Substitutions in a minibinder against a HigA family antidote protein

The target was the HigA family addiction module antidote protein from Sutterella, possibly a single domain of it.

Target sequence: MARMFNPPHPGRMVAETLEYLGISAREFARHIGVAPSTVTRIIKEKSPITPEMAVRISAAISGPSPEAWLAMQADYDAWQAEHSIDISHITRISEPKKNHLQVAFPV

Starting minibinder: MSEEVIKALAEAAYAPGPDYSELKEQLAILEDILKNIKDLTDDDKQSIAMAIIYLRMRIEQAEKEQQ

Co-folded model of the target and the binder:
């Protein structure tokens, strides 16, 4: 069974959180020491939450841990990849290849 | 209810899985904590509120995909 069905991009969670707190993206960016475009790209779902951003967001906002932000991102990425990448030709690796080399030495 | 348990319940909202029915159960638990536990710190209230926001978002997307 899939672990999460069509998980939301964590940028939507950032947007909802800032709305809940009444803080603009620009004010938030200034507070955590990044450019406003860094925050808005995440909110617009154009950039992932990186480990650095997960730490900065978690330090500023009581709520998800850095690990939780990264888990939200991983869930989104895994679902997107699973539903866009054709794996029909990839088989399980179950046993190593056997090698039948024999080497004859003169003398 | 201890603060460590409250933080663990809020953090569990972000874990991979659970399925759709378990999301509604998690949401109900967190809403009950927010309504009925009066000694929550501001940080704990915010942590619960954010977990509720995320769970509602997940439920909304799951319901949309089933149409």
């Amino acid at each position: 069974m899939a672990r999460m069905f069509n998980p939301p991009h964590p940028g939507r969670m950032v947007a909802e959180t800032l709305e809940y707190l009444g803080i603009s993206a620009r004010e938030f960016a200034r507070h955590i020491g990044v450019a406003p475009s860094t925050v808005t790209r995440i909110i617009k779902e154009k950039s992932p939450i990186t480990p650095e951003m997960a730490v900065r967001i978690s330090a500023a906002i009581s709520g998800p841990s850095p690990e939780a932000w990264l888990a939200m991102q991983a869930d989104y990425d895994a679902w997107q990849a699973e539903h866009s990448i054709d794996i029909s030709h990839i088989t399980r690796i179950s046993e190593p290849k056997k090698n039948h080399l024999q080497v004859a030495f003169p003398v | 209810m201890s603060e460590e348990v409250i933080k663990a319940l809020a953090e569990a909202a972000y874990a991979p899985g659970p399925d759709y029915s378990e999301l509604k159960e998690q949401l109900a638990i967190l809403e009950d904590i927010l309504k009925n536990i009066k000694d929550l710190t501001d940080d704990d209230k915010q942590s619960i509120a954010m977990a509720i926001i995320y769970l509602r978002m997940r439920i909304e997307q799951a319901e949309k995909e089933q149409q």

Every structure and outcome here reflects how a prediction model saw the interface, and none was measured in a laboratory.

Step 1 made S47R+Q66M in the binder's third helix. Ser47 only grazed target Ser62 and Gly63, and Gln66 had no steady partner. The model judged the result more likely to bind, and it became the working design. Arg47 lay against target Ser62 and Met66 against Phe5, while binder Arg58 gained a salt bridge to target Asp75. Either new side chain may have helped by covering more surface.

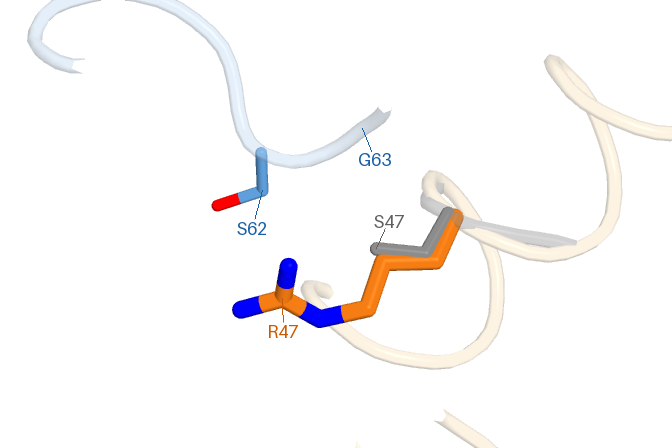
S47R beside target Ser62 and Gly63, with the old side chain gray, the new one orange and target residues blue. In every panel, a dashed line is a polar contact in that particular model; some don't hold up in repeat predictions, and the text doesn't count them.

Step 2 tried A49S+E65Q in the same helix. Ala49 rested on target Tyr20, and Glu65 met target Phe5 and Asn6. The predicted chance of binding was about the same, so neither was kept. Ser49 added a hydrogen bond to Tyr20, while Gln65 preserved a bond to the Asn6 backbone but packed only on Phe5, perhaps an even trade.

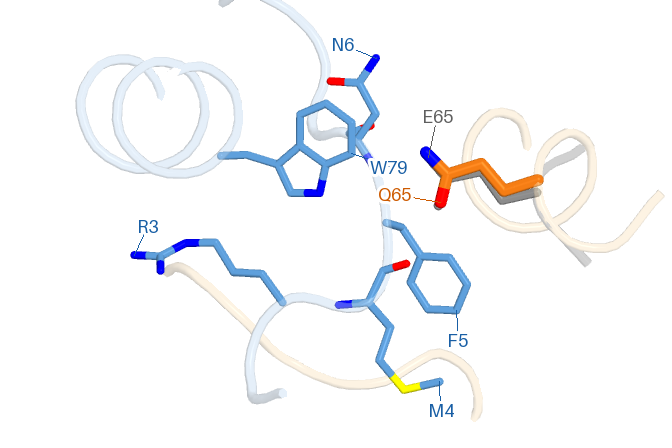
E65Q with target Phe5, Asn6 and Trp79.

Step 3 was Y20V+M50A. The binder's own Tyr20, in helix 2, touched target Phe5, and Met50 in helix 3 lay among target Met13, Thr17, Ile61, Gly63 and Pro64. By the model, this variant was less likely to bind. Val20 lost Phe5 and Ala50 hardly reached its neighbors, so both probably gave up useful nonpolar packing.

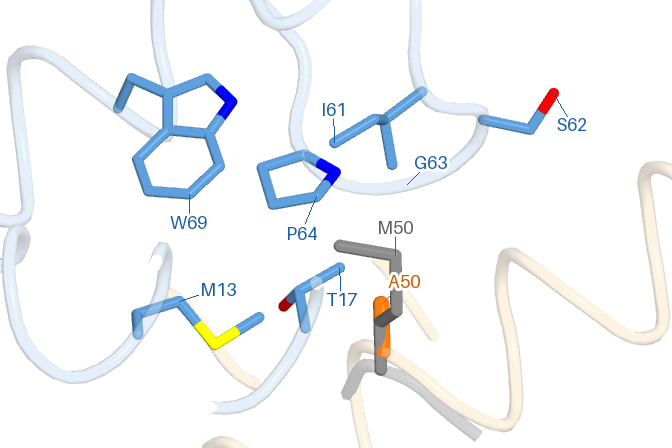
M50A among target Met13, Thr17, Ile61 and Pro64.

In step 4, Y14F+E65K changed the helix 1 tyrosine lying on target Pro64, Ala68 and Met72, and the glutamate beside target Phe5 and Asn6. Binding became far less likely in the prediction. Phe14 kept the same packing, but Lys65 let go of Asn6, and the salt bridge to target Asp75 disappeared. The missing hydroxyl, the reversed charge or both could have been responsible.

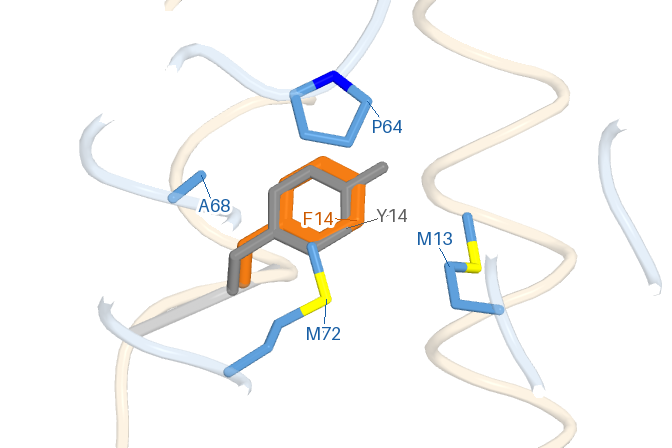
Y14F against target Pro64, Ala68 and Met72.

Step 5 brought I53E+A62M to helix 3, where Ile53 leaned on target Glu16 and Tyr20, and Ala62 on target Phe5. The model rated the pair less likely to bind. Met62 still met Phe5, but Glu53 replaced hydrophobic packing with a negative charge near Glu16, a plausible source of repulsion. Binder Glu60 also lost its salt bridge to target Arg12.

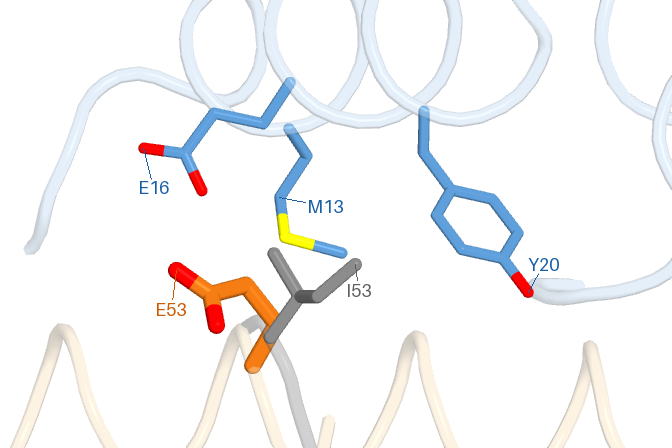
I53E near target Met13, Glu16 and Tyr20.

Step 6 made Y14S alone, replacing the ring that sat on target Pro64, Ala68 and Met72. The design was far less likely to bind, by the model. Ser14 merely brushed target Met4, and binder Glu11 lost its hydrogen bonds to target Ser65. This suggested that the tyrosine both covered a hydrophobic patch and held helix 1 in position for its neighbor's bonds.

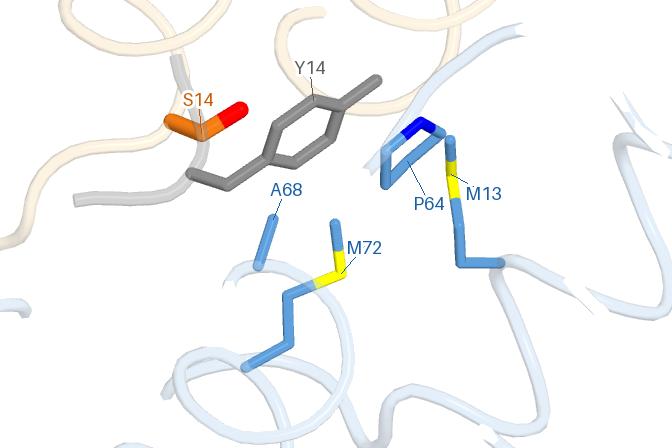
Y14S with target Pro64, Ala68 and Met72.

Step 7 combined I29T+E65Q. Ile29 in helix 2 made no lasting contact, whereas Glu65 engaged target Phe5 and Asn6. The model saw essentially no change, and the working design stood. Thr29 stayed off the interface, and Gln65 packed on both partners without the backbone hydrogen bond, so a negative charge there appeared dispensable.

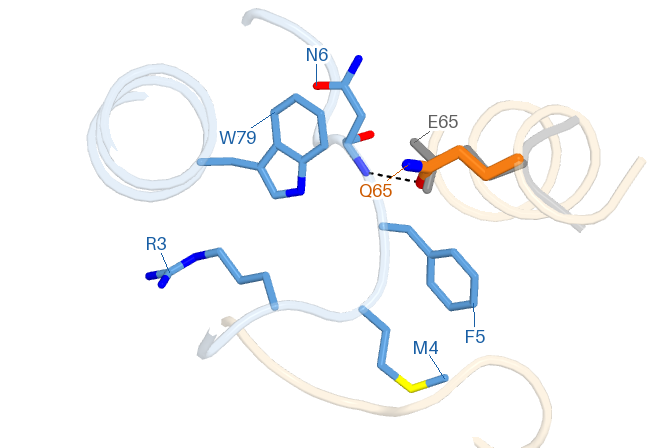
E65Q alongside target Met4, Phe5 and Asn6.

Step 8 introduced K7F in helix 1, at a lysine with no stable hold on the target. This design came out more likely to bind in the model and became the working design. Phe7 only skimmed target Ser65, and the contacts did not explain the gain.

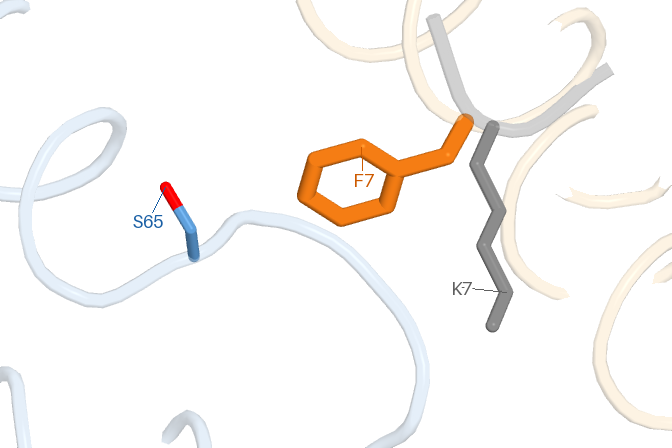
K7F near target Ser65.

Step 9 made E11P+G17D+M57A+A62F. Glu11 hydrogen-bonded to target Ser65, and the loop residue Gly17 grazed target Arg3 and Asp75. In helix 3, Met57 spanned target Pro8, Arg12, Met13 and Glu16, and Ala62 touched Phe5. The modelled likelihood of binding fell sharply, and the binder shifted. Pro11 lost Ser65 and Ala57 reached only Pro8 and Arg12, while Asp17 remained peripheral and Phe62 kept Phe5. A proline within a helix and a shortened central side chain were both plausible causes.

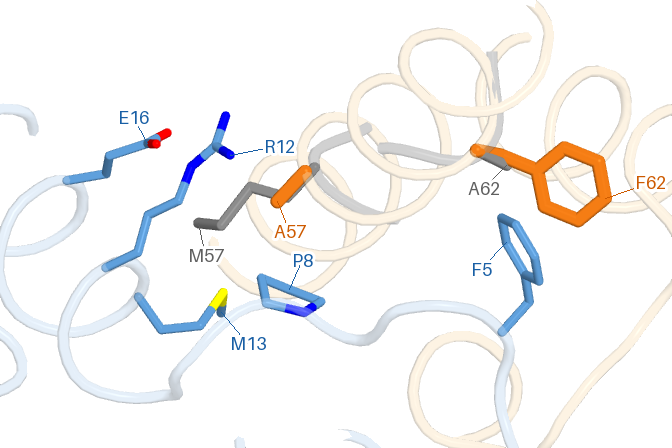
M57A and A62F with target Phe5, Pro8, Arg12, Met13 and Glu16.

Step 10, D19S, altered a binder loop residue without a regular target partner. Binding was predicted to be about as likely as before, and the substitution was left behind. Ser19 found no partner either, consistent with a position contributing little to the interface.

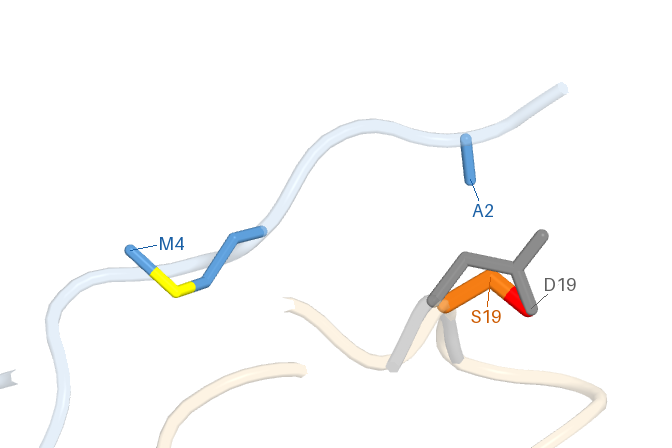
D19S with target Ala2 and Met4.

Step 11 paired Y14W+E60Y. Tyr14 occupied its patch around target Pro64, and Glu60 formed the salt bridge to target Arg12. The model found this version far less likely to bind. Trp14 kept the patch and added target Gly63, but binder Glu11 lost its bonds to Ser65, and Tyr60 held nothing. The larger ring may have displaced helix 1, though its effect could not be separated from that of the lost charge pair.

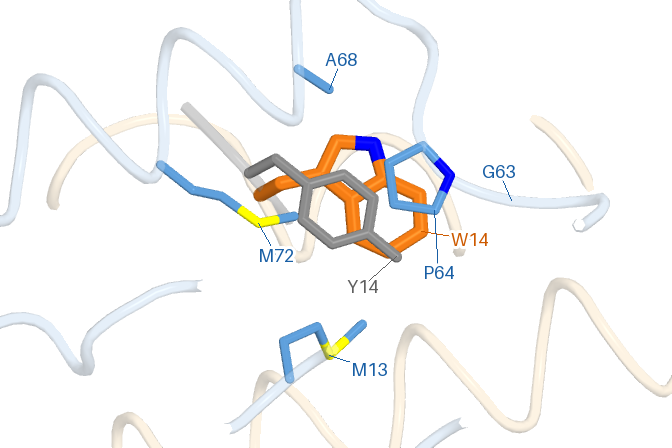
Y14W against target Gly63, Pro64, Ala68 and Met72.

Step 12 placed Q46F+R58Y+E65I+M66L along helix 3. Gln46 bonded to the backbone of target Ser62, Arg58 lay on target Pro8, and Glu65 and Met66 shared target Phe5, with Glu65 also bonding to Asn6. Binding was far less likely by the model, which could not place the binder reliably. No new contacts could be read, although exchanging polar side chains for bulky, more hydrophobic ones may have cost needed hydrogen bonds.

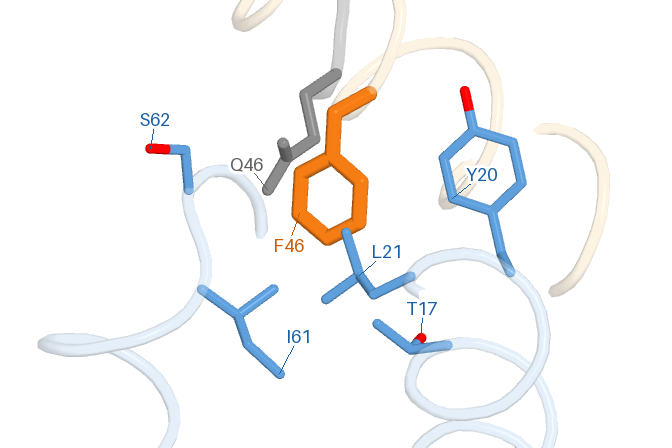
Q46F with target Thr17, Tyr20, Leu21, Ile61 and Ser62.

Step 13 tried Y14H+D43S+Q61R+E65N. Tyr14 covered its usual patch, Asp43 hydrogen-bonded to target Ser62, and Gln61 and Glu65 bonded to the backbone of target Asn6. The predicted chance of binding dropped steeply. In a shifted pose, Arg61 bonded to target Asn6 and Pro7, but His14 left the patch, Ser43 scarcely reached Ser62 and Asn65 retained only Phe5. The arginine's new bonds apparently could not offset the losses.

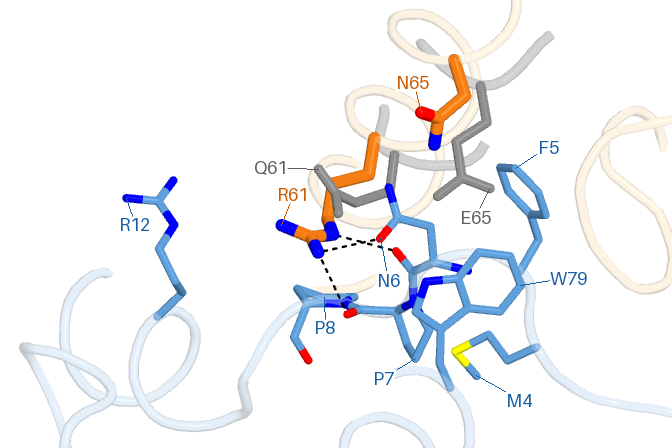
Q61R and E65N along target Phe5, Asn6, Pro7 and Pro8.

Step 14 was E11D+D43E+I53L+R58K. On the target, Glu11 held Ser65, Asp43 held Ser62, Ile53 touched Glu16 and Tyr20, and Arg58 touched Pro8. The model considered the variant less likely to bind. Glu43 and Lys58 kept their partners, but Asp11 lost Ser65 and Leu53 exchanged Tyr20 for target Met13. Since every charge was preserved, side-chain reach and shape probably made the difference.

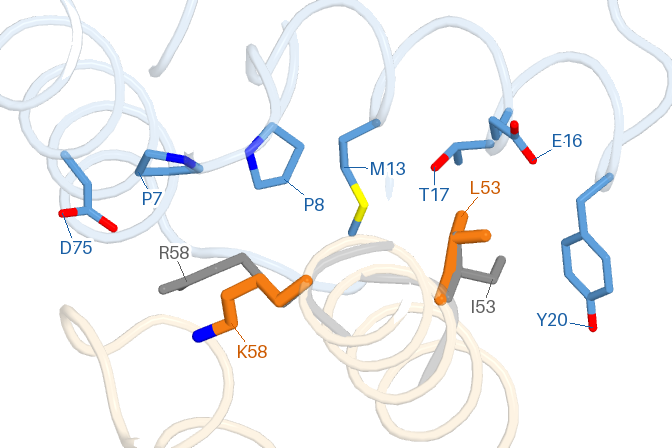
I53L and R58K with target Pro8, Met13, Glu16 and Tyr20.

In step 15, E11G+Y14F+P16A+A49G replaced residues that contacted, respectively, target Ser65, the Pro64 patch, Asp75 and Tyr20. The outcome was a design far less likely to bind, by the model. Neither glycine held a partner, Ala16 in the loop only grazed Asp75, and Phe14 missed target Ala68. Besides removing contacts, the glycines may have loosened their helices.

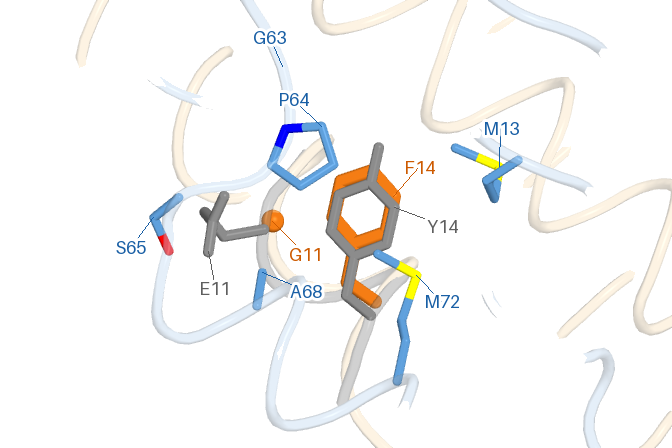
Y14F and E11G near target Pro64, Ser65, Ala68 and Met72.

Step 16 made E11K+P16D+A62V+E65Q. Glu11 bonded to target Ser65, Pro16 rested on target Asp75, and Ala62 and Glu65 met target Phe5, the latter also Asn6. The prediction made binding less likely. Val62 and Gln65 touched just Phe5, Lys11 lost Ser65, and Asp16 bonded to the backbone of target Met4 while sitting close to Asp75. Lost serine bonds and repulsion between the aspartates were reasonable suspects.

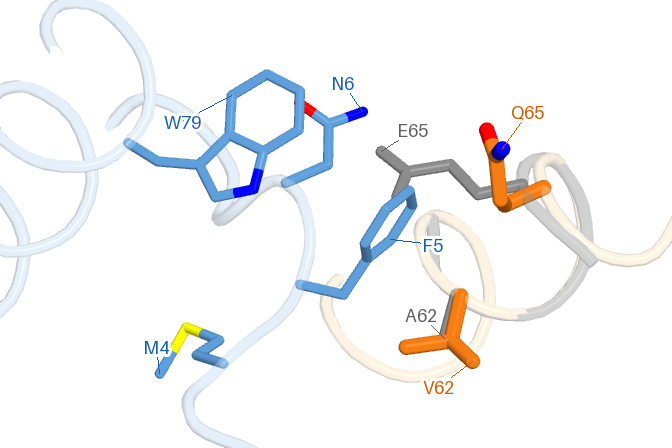
E65Q and A62V beside target Phe5, Asn6 and Trp79.

Step 17 combined A49S+M50L+M57L+E65Q. Ala49 touched target Tyr20, the methionines packed around target Met13, and Glu65 met target Phe5 and Asn6. By the model this was more likely to bind, and it became the working design. Leu50 lay on target Met13, Thr17 and Tyr20, and Leu57 on Arg12, Met13 and Glu16. Ser49 kept Tyr20, Gln65 kept Phe5 and the Asn6 backbone bond, and binder Gln61 gained a bond to the backbone of target Pro7. Because A49S+E65Q had been neutral earlier, the less flexible leucines were the likelier source of the gain, though neither was tested alone.

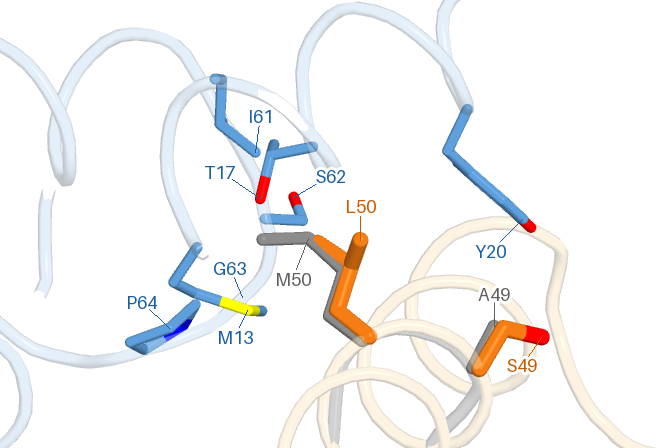
M50L and A49S with target Met13, Thr17 and Tyr20.

Step 18 tried Y14S+K45Q. Tyr14 still covered target Pro64, Ala68 and Met72, while Lys45 in helix 3 had no steady contact. The model put binding as far less likely. The pose moved, leaving Ser14 brushing target Arg3 and Gln45 brushing target Tyr20. Binder Phe7 settled onto Pro64 and Met72, but Glu11 lost Ser65 and binder Glu4 approached the like-charged target Glu67. As in step 6, removing the tyrosine was the probable cause.

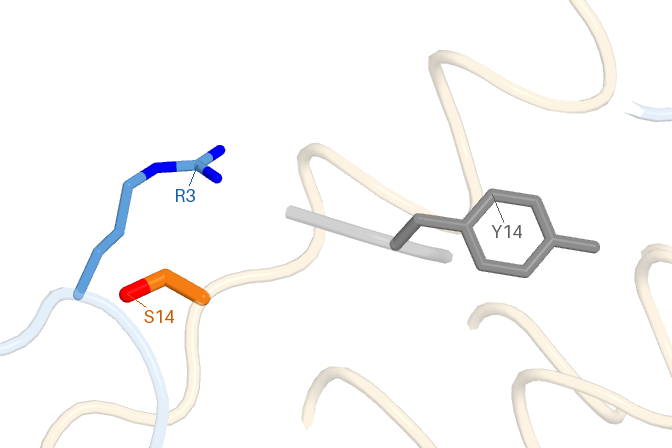
Y14S near target Arg3, with the old binder laid onto the new pose.

The best design was therefore the one from step 17, carrying K7F+S47R+A49S+M50L+M57L+E65Q+Q66M. By the model it was far more likely to bind than the start, and its interface was confidently predicted.

Final sequence: MSEEVIFALAEAAYAPGPDYSELKEQLAILEDILKNIKDLTDDDKQRISLAIIYLRLRIEQAEKQMQ

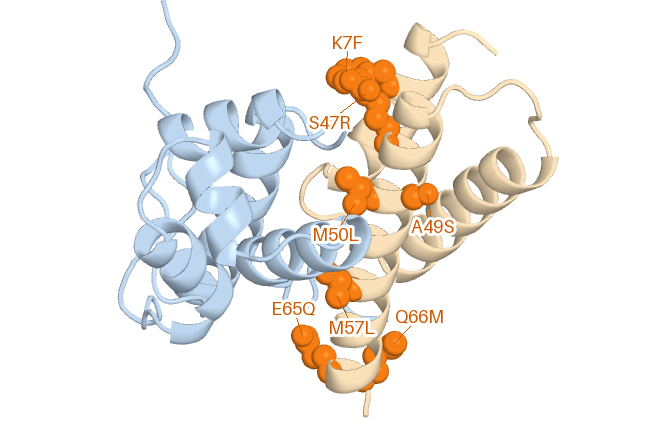
The final complex, with the target pale blue, the binder pale orange and side chains that differ from the start as orange spheres.

Against this target, the predictions favored a tyrosine at binder position 14 over target Pro64, Ala68 and Met72, with a glutamate at 11 reaching target Ser65. Every variant that changed either fared worse, although only Y14S was tested alone. Along helix 3 they favored a hydrophobic face of Leu50, Ile53, Tyr54 and Leu57 around target Met13 and its neighbors. Polar pairs bordered it: binder Asp43 and Gln46 with target Ser62, Arg58 with target Asp75, Glu60 with target Arg12, and Gln61 and Gln65 with the target backbone at Asn6. Binder Tyr20, Ala62 and Met66 covered target Phe5, and Phe7 on the binder helped for no evident reason. The predictions disfavored designs that shrank the central side chains, put proline or glycine into the contacting helices, or set an acidic residue beside target Glu16 or Asp75.